A leucine on one helix of the target, with acidic residues close by, is the landmark of this site on 2-C-methyl-D-erythritol 4-phosphate cytidylyltransferase from Candidatus Kryptonia. The site continues across a strand to another helix bearing a methionine and a tyrosine. A 79-residue minibinder covers this surface with its second and third helices.

Target sequence: MRVTAIIPAGGYGKRMSAGIHKQLIEIAGKPILVHTLEKFQNCDCIDAIIIAVAPEILLDVEHLVKKFNLTKVVEITVGGNERQDSVYNALQMMVYHYTEIVVVHDAVRPFISCEKICEVVSACKETGAAILAVRPKETVKLGDRDNFVGQTLDRDKLWLVQTPQAFYYTILQRAYKKAYTDSFYGTDDASLVERLGVKVKIVEGLYENIKITTPEDIEFARMMLER

Starting binder sequence: DDGLTAEERIAIMEARIATTREQGFHNNAEEFEILVAEAKKRYKENGDDDSDIKIAFRRVSKQYAINAAQYERDKAARQ

The predicted pose of the binder on its target:
Amino acid sequence: MRVTAIIPAGGYGKRMSAGIHKQLIEIAGKPILVHTLEKFQNCDCIDAIIIAVAPEILLDVEHLVKKFNLTKVVEITVGGNERQDSVYNALQMMVYHYTEIVVVHDAVRPFISCEKICEVVSACKETGAAILAVRPKETVKLGDRDNFVGQTLDRDKLWLVQTPQAFYYTILQRAYKKAYTDSFYGTDDASLVERLGVKVKIVEGLYENIKITTPEDIEFARMMLER
Amino acid sequence: DDGLTAEERIAIMEARIATTREQGFHNNAEEFEILVAEAKKRYKENGDDDSDIKIAFRRVSKQYAINAAQYERDKAARQ
């Protein structure tokens, strides 16, 4: 089956400093985005890559793809206002790039492994929709509006969602069409697919597959990539 | 490859962005304005190297075609 990865990379660095694109911060001589792209470039279960980026940096990303010889990158499109819009813009490019399975992965998750990418793709082939997630290590509470504990949740039934998330192209396309018809914005792609009544399979992820969002995450990433 | 000059590509992109806005695709129009402005700046700075103009032209052209097809489908559905 033809597998295309979508890498939404349209975040401004609101948590670090104004005007900084955190996916372009260099760690060990490479932008974070490039570390992530190399995981997919070197993964045999991925046939093609489409990147969605803020228009301000699109030309820089085109040059990075050439510089690092990322030959599986077949398209770099403009991202939208929200992550969902960026994924949708990339999904529209499938009219130019035949695809049976779509794998969506955050640009700032450079610690994903090819093994886990291929596990989620394999689960998707069987089920039509699969995601990576890990179990919470800590007790999880529901709080009320005054920040008192309302309920302790059953940790054995909870999962902390990650990417990659893999879907049949036709399922993901229907999910996005429904979301925009309903003016609905989800926090991940699986939440849109769930609204179709489609079951989403969980594949156990990696605790080190963090999303780099804070300066503390940058320091952790340096320790992991420079050792 | 298409025989266009950088200045011709810029003019075509700017016209397509205006049409994109008229068709109601306001977010795409704003995004492409930013991309085109950046490509024009680099073209001016890089001594007439038009590689960034060509990149922008490809991106604008692909999305313009998608939007135009969608606009025509929506128009046909109202008739």
């Amino acid at each position: 089956m033809r597998v295309t990865a979508i890498i939404p990379a349209g975040g401004y660095g609101k948590r670090m400093s104004a005007g900084i694109h955190k996916q372009l911060i260099e760690i060990a001589g490479k932008p974070i985005l490039v570390h992530t792209l190399e995981k997919f470039q070197n993964c045999d279960c991925i046939d093609a890559i489409i990147i969605a980026v803020a228009p301000e940096i699109l030309l820089d990303v085109e040059h990075l793809v050439k510089k690092f010889n990322l030959t599986k990158v077949v398209e770099i499109t403009v991202g939208g206002n929200e992550r969902q819009d960026s994924v949708y813009n990339a999904l529209q490019m499938m009219v130019y790039h035949y695809t049976e399975i779509v794998v969506v992965h955050d640009a700032v998750r450079p610690f994903i492994s090819c093994e886990k990418i291929c596990e989620v793709v394999s689960a998707c082939k069987e089920t039509g929709a699969a995601i990576l997630a890990v179990r919470p290590k800590e007790t999880v509470k529901l709080g009320d509006r005054d920040n008192f504990v309302g309920q302790t949740l059953d940790r054995d039934k909870l999962w902390l969602v990650q990417t990659p998330q893999a879907f049949y192209y036709t399922i993901l396309q229907r999910a996005y069409k429904k979301a925009y018809t309903d003016s609905f914005y989800g926090t991940d792609d699986a939440s849109l697919v769930e609204r179709l009544g489609v079951k989403v399979k969980i594949v156990e992820g990696l605790y080190e597959n963090i999303k780099i969002t804070t300066p503390e995450d940058i320091e952790f990433a340096r320790m992991m990539l420079e050792r | 490859d298409d025989g266009l000059t950088a200045e011709e590509r810029i003019a075509i992109m700017e016209a397509r962005i205006a049409t994109t806005r008229e068709q109601g695709f306001h977010n795409n129009a704003e995004e492409f304005e930013i991309l085109v402005a950046e490509a024009k700046k680099r073209y001016k700075e890089n001594g007439d190297d038009d590689s960034d103009i060509k990149i922008a032209f490809r991106r604008v052209s692909k999305q313009y075609a998608i939007n135009a097809a969608q606009y025509e489908r929506d128009k046909a559905a109202r008739q």

The designs form a ranked series of variants, each made by mutating the best design so far and judged against it. Every effect comes from comparing predicted interfaces, so structures and outcomes alike are computed, not measured.

## Design 1: position 27

With aspartate in place of Asn27, predicted engagement of the target wanes sharply. The asparagine, in the binder's second helix, only grazes Asn81 in a target loop. Aspartate has nearly the same shape, but adds a negative charge and cannot donate a side-chain hydrogen bond. Either difference could matter, though the variant has no reliably modelled position from which to judge.

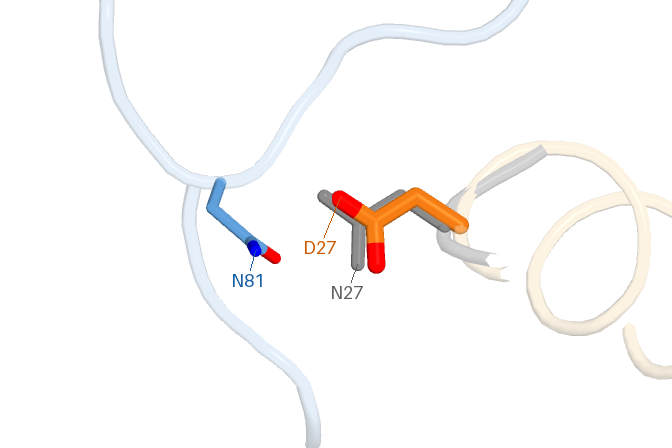
Aspartate (orange) in place of the binder's Asn27 (gray), with the target's Asn81 in blue. In every panel, a dashed line is a polar contact in that particular model; the description keeps to bonds found in a majority of the models.

## Design 2: position 58

The variant with tyrosine in place of Arg58 is predicted to bind the target far worse. From the third helix, the arginine forms a salt bridge with the target's Glu62. Neutral tyrosine cannot supply that pairing, which may explain why this binder cannot be placed with confidence.

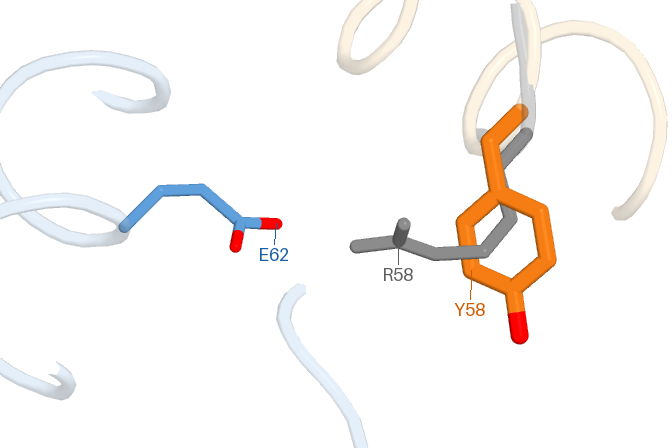
Tyrosine in place of Arg58, shown with the target's Glu62.

## Design 3: position 55

Versus the best design so far, a binder with tyrosine in place of Ile55 is expected to bind worse. The third-helix isoleucine rests against the target's Leu59 and Glu62, and tyrosine extends this contact to Leu58 and Ile76. However, the binder's Asp52 now lies near the target's Glu62. Repulsion between these acids, or the bulk of the ring, may outweigh the added packing.

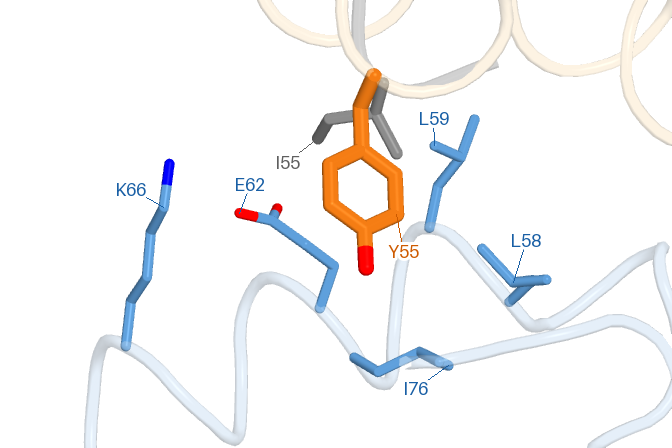
Tyrosine in place of Ile55, among the target's Leu58, Leu59, Glu62 and Ile76.

## Design 4: position 63

Methionine in place of Gln63 makes what is predicted to be a far better binder. The glutamine, in the third helix, hydrogen-bonds to the target's Gln92. Methionine gives up that bond to lie against the target's Asn89 and Met93, and the binder's Lys62 also gains contact with Met93. A flexible, nonpolar side chain appears to suit this patch better than an amide. The mutation is carried forward.

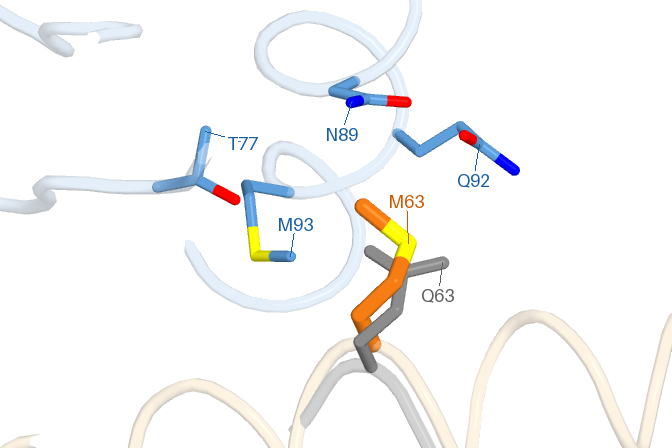
Methionine in place of Gln63, with the target's Thr77, Asn89, Gln92 and Met93.

## Design 5: position 62

Tryptophan in place of Lys62 renders the binder far less potent in predicted binding. This third-helix lysine lies along the target's Glu75, Met93 and Tyr96, pairs its charge with Glu75, and hydrogen-bonds through its backbone to Tyr96. Tryptophan keeps no consistent contact, and the binder sits differently on the target. A rigid, uncharged ring probably cannot serve where a slender, charged chain fits.

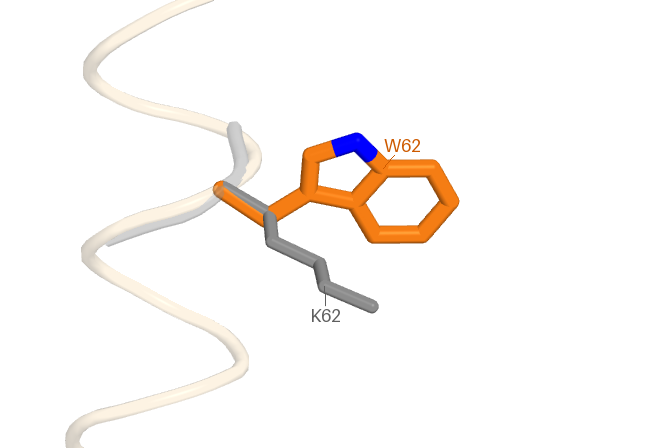
Tryptophan in place of Lys62, with the previous binder superimposed on the new pose and no target residue near enough to draw.

## Design 6: position 39

Modelled engagement weakens with leucine in place of Ala39. Either residue, in the second helix, only brushes the target's Leu59, but in the variant the binder's Leu35 loses its own contact with that leucine. The larger side chain seems to disturb a neighbor's packing while adding little itself.

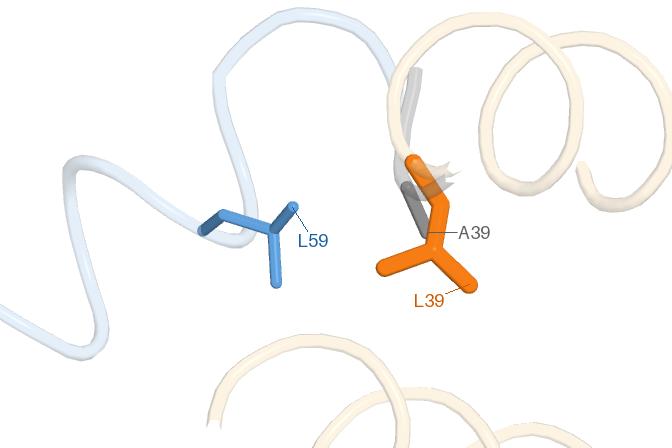
Leucine in place of Ala39, beside the target's Leu59.

## Design 7: position 66

The variant with lysine in place of Ile66 is computed to bind much worse. From the third helix, isoleucine covers the target's Gln92, Met93, Val95 and Tyr96, whereas lysine retains only Gln92 and Met93. The binder's Met63 also loses its packing, although its Ile34 gains contact with the target's Tyr12. A charged tip is probably a poor match for this largely nonpolar surface.

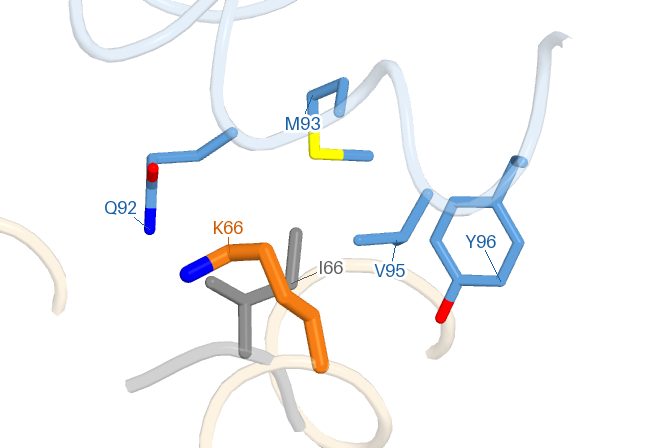
Lysine in place of Ile66, with the target's Gln92, Met93, Val95 and Tyr96.

## Design 8: position 59

Compared with the best design so far, threonine in place of Arg59 gives better predicted binding. The third-helix arginine forms salt bridges with the target's Glu62 and Glu75, leans on Ile76 and hydrogen-bonds to its backbone. Threonine merely skims the target's Leu58, Ile76, Thr77 and Val78, so the contacts do not explain the gain. Possibly a long, charged side chain is costly to bury against this strand. Threonine is carried forward along with Met63.

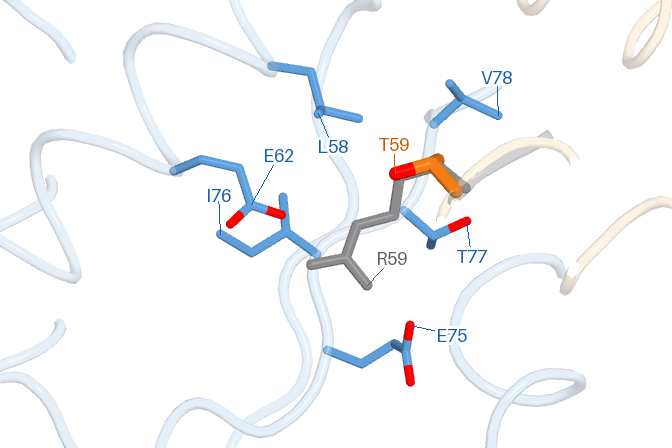
Threonine in place of Arg59, with the target's Leu58, Glu62, Glu75, Ile76, Thr77 and Val78.

## Design 9: position 30

Asparagine in place of Glu30 is, by prediction, probably a neutral change. Neither side chain at this second-helix position makes lasting contact with the target, consistent with the charge mattering little here. The best design so far keeps its glutamate.

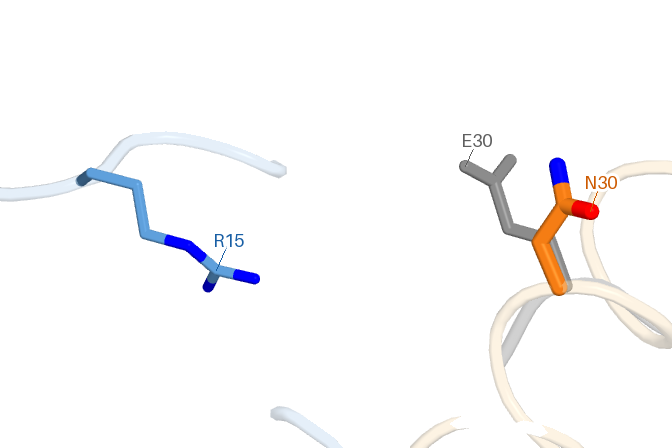
Asparagine in place of Glu30, shown with the target's Arg15.

## Design 10: position 65

Proline in place of Ala65 leaves the binder about equally potent in modelled binding. Both residues make only glancing contact with the target's Tyr96, although the binder's Lys62 and Ile66 lose their packing against the target's Met93. Neither those losses nor proline's tendency to distort a helix brings an evident penalty here in the third helix. The mutation is not kept.

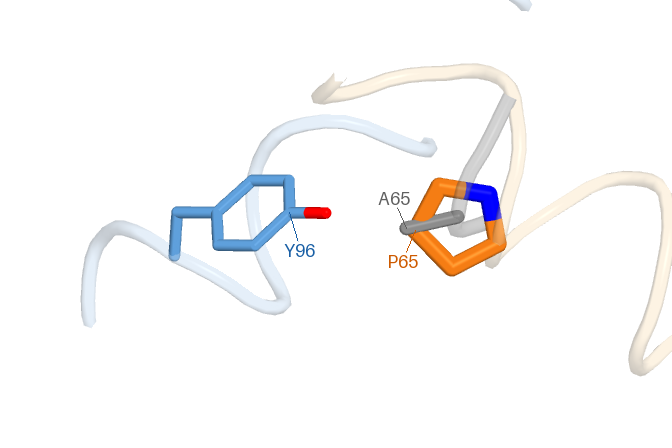
Proline in place of Ala65, next to the target's Tyr96.

## Design 11: position 62

With glutamine in place of Lys62, computed engagement of the target declines. Glutamine preserves the packing against the target's Met93 and Tyr96 and the backbone hydrogen bond to Tyr96, but the salt bridge to Glu75 becomes a hydrogen bond. Read alongside the larger loss with tryptophan, this suggests that both a slender shape and a positive charge count here.

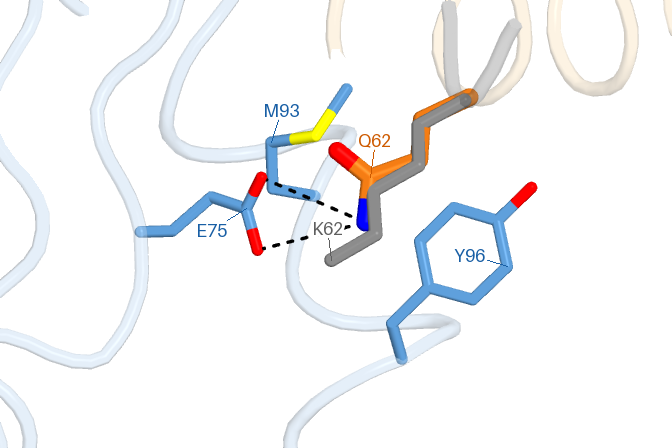
Glutamine in place of Lys62, with the target's Glu75, Met93 and Tyr96.

## Design 12: position 42

The variant with lysine in place of Arg42 is expected to bind far worse. Either residue reaches from the second helix to touch the target's Leu59 and form a salt bridge with its Asp60. The visible difference is that the binder's Glu38 loses contact with Leu59, which hardly accounts for so large a drop. Arginine's broad guanidinium group may hold the local geometry in a way that lysine's amine cannot.

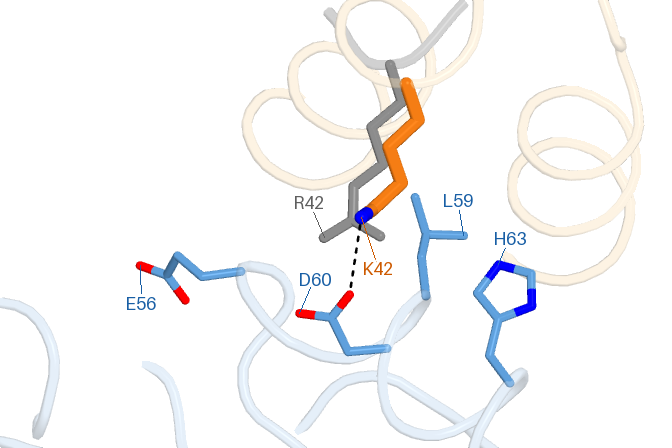
Lysine in place of Arg42, with the target's Glu56, Leu59, Asp60 and His63.

## Design 13: position 55

Relative to the best design so far, asparagine in place of Ile55 gives much worse predicted binding. The isoleucine's packing against the target's Leu59 and Glu62 disappears, and the polar amide finds no stable partner on the target. Since tyrosine also falls short, the position appears to prefer a medium-sized aliphatic side chain.

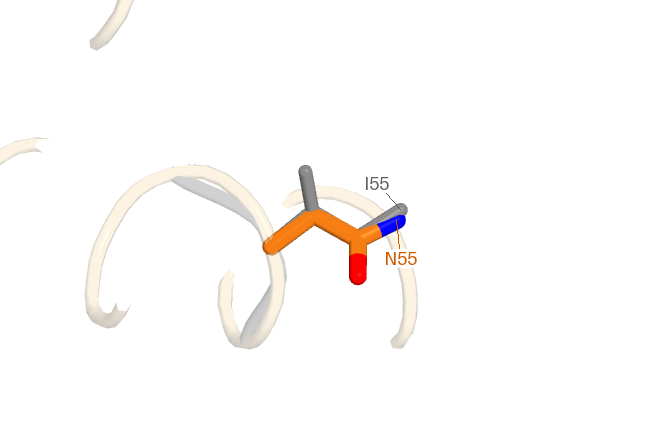
Asparagine in place of Ile55, with the previous binder overlaid on the new pose and no target residue within drawing range.

## Design 14: positions 31, 35 and 62

Valine in place of Glu31, arginine in place of Leu35 and isoleucine in place of Lys62 together yield a far worse binder in the prediction. Beforehand, Glu31 and Leu35 in the second helix meet the target, the former at Pro55 and Val78 and the latter at Leu58 and Leu59, while Lys62 pairs with the target's Glu75. Afterward, no dependable arrangement of the complex emerges. Placing a charge against the leucines and removing a salt bridge are both plausible causes, but their effects cannot be separated.

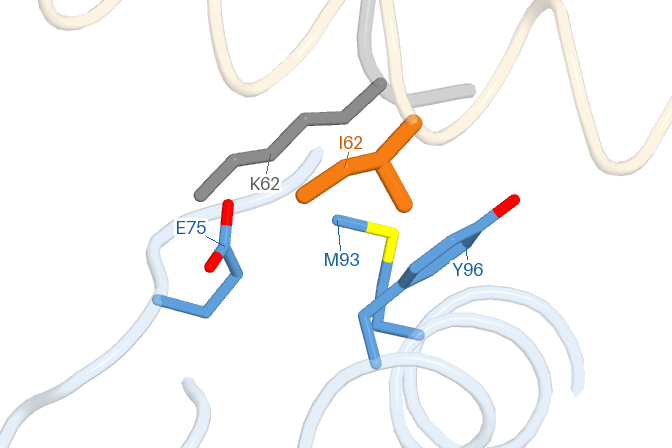
Isoleucine in place of Lys62, with the target's Glu75, Met93 and Tyr96.

## Design 15: position 52

Methionine in place of Asp52 renders the binder less potent in computed binding. The third-helix aspartate touches the target's Leu59 and hydrogen-bonds to its His63. Methionine keeps only the leucine contact, suggesting that the polar link to histidine is worth more than extra nonpolar bulk.

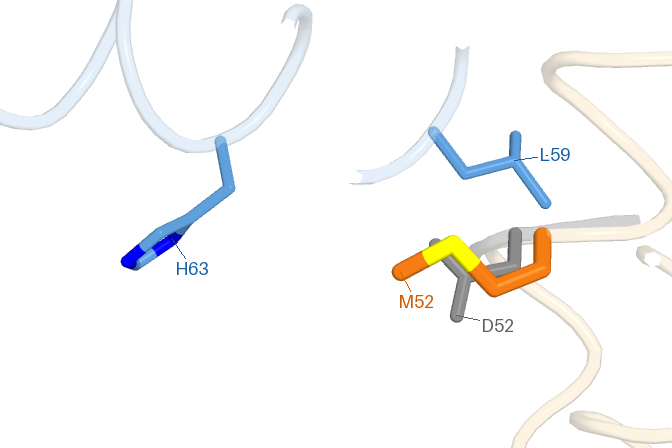
Methionine in place of Asp52, with the target's Leu59 and His63.

## Design 16: positions 35, 52 and 55

With methionine in place of Leu35, serine in place of Asp52 and alanine in place of Ile55, predicted engagement falls steeply. All three original residues bear on the target's Leu59. Methionine leaves the target's Leu58 and Leu59 for Pro55, serine loses the bond to its His63, and both serine and alanine scarcely reach Leu59.

Contacts shift elsewhere too. The binder's Asn28 and Glu31 gain hydrogen bonds to the target's Asn89, while its Asn27 and Phe32 part from the target's Asn81 and Val78, respectively. Uncovering Leu59 is a likely cause of the decline, though no single mutation can be blamed.

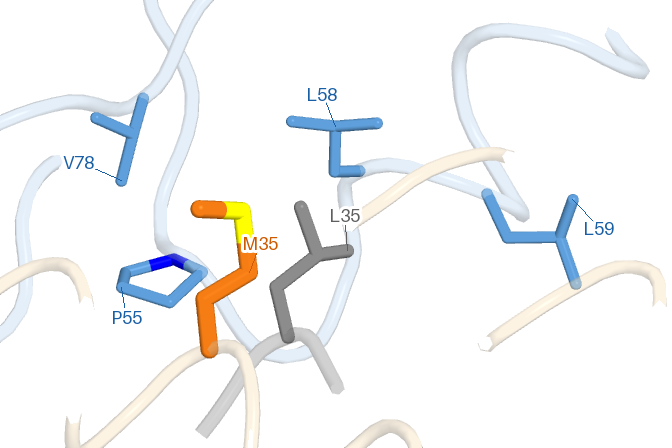
Methionine in place of Leu35, with the target's Pro55, Leu58, Leu59 and Val78.

## Design 17: positions 30, 31 and 51

The variant with asparagine in place of Glu30, alanine in place of Glu31 and threonine in place of Ser51 is predicted to bind the target better. Alanine retains the glutamate's contacts with the target's Pro55 and Val78. Asn30 and the third helix's Thr51 lightly touch the target's Tyr12 and His63, respectively, where their predecessors have no regular contact.

The binder's Asn28 also gains a hydrogen bond to the target's Asn89, although that bond appears in the much poorer design 16 as well. Removing a charge beside nonpolar residues may help. Since Asn30 alone changes little and the other mutations are not tested singly, the credit belongs to the set, and all three are kept.

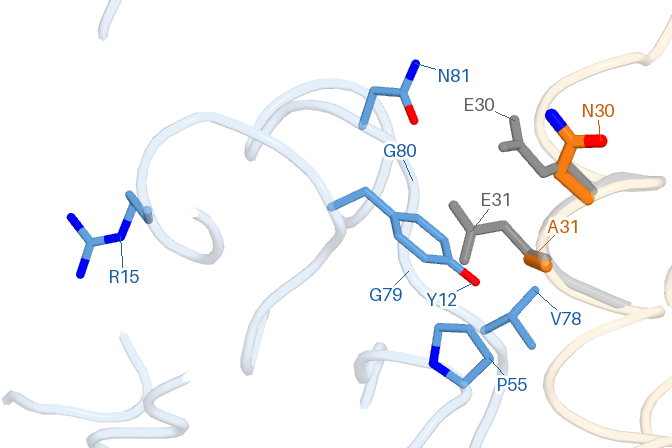
Alanine in place of Glu31 and asparagine in place of Glu30, with target residues including Tyr12, Arg15, Pro55, Val78 and Asn81.

## The interface as a whole

Design 17 is the best overall, with a confidently modelled interface and far better predicted binding than the start. It differs from the starting binder by carrying Asn30, Ala31, Thr51, Thr59 and Met63.

Final binder sequence: DDGLTAEERIAIMEARIATTREQGFHNNANAFEILVAEAKKRYKENGDDDTDIKIAFRTVSKMYAINAAQYERDKAARQ

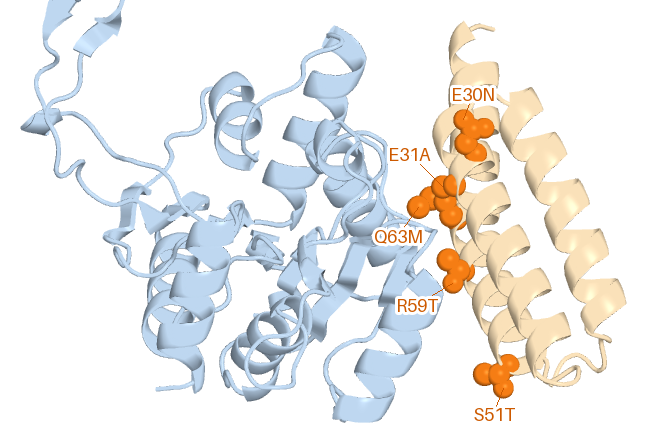
The whole final complex, with the target pale blue, the binder pale orange and the side chains that differ from the start as orange spheres.

The predictions favor a binder that covers two nonpolar patches. Around the target's Leu58 and Leu59, they favor leucine at binder position 35 and isoleucine at 55, with a small alanine at 39. Around the target's Met93, Val95 and Tyr96, they favor methionine at binder position 63 and isoleucine at 66. Between the patches, threonine fares better than arginine at binder position 59, while the binder's Ala31 and Phe32 cover the target's Val78.

Specific polar partners surround this packing. The binder's Arg42, Arg58 and Lys62 pair with the target's Asp60, Glu62 and Glu75, respectively, and its Asp52 and Asn27 hydrogen-bond to the target's His63 and Asn81. The predictions disfavor the aromatic replacements tried at binder positions 55, 58 and 62, a polar amide at 55, aspartate at 27 and lysine at 66. They also disfavor losing the positive charge at 62, and at 42 even the conservative exchange of arginine for lysine.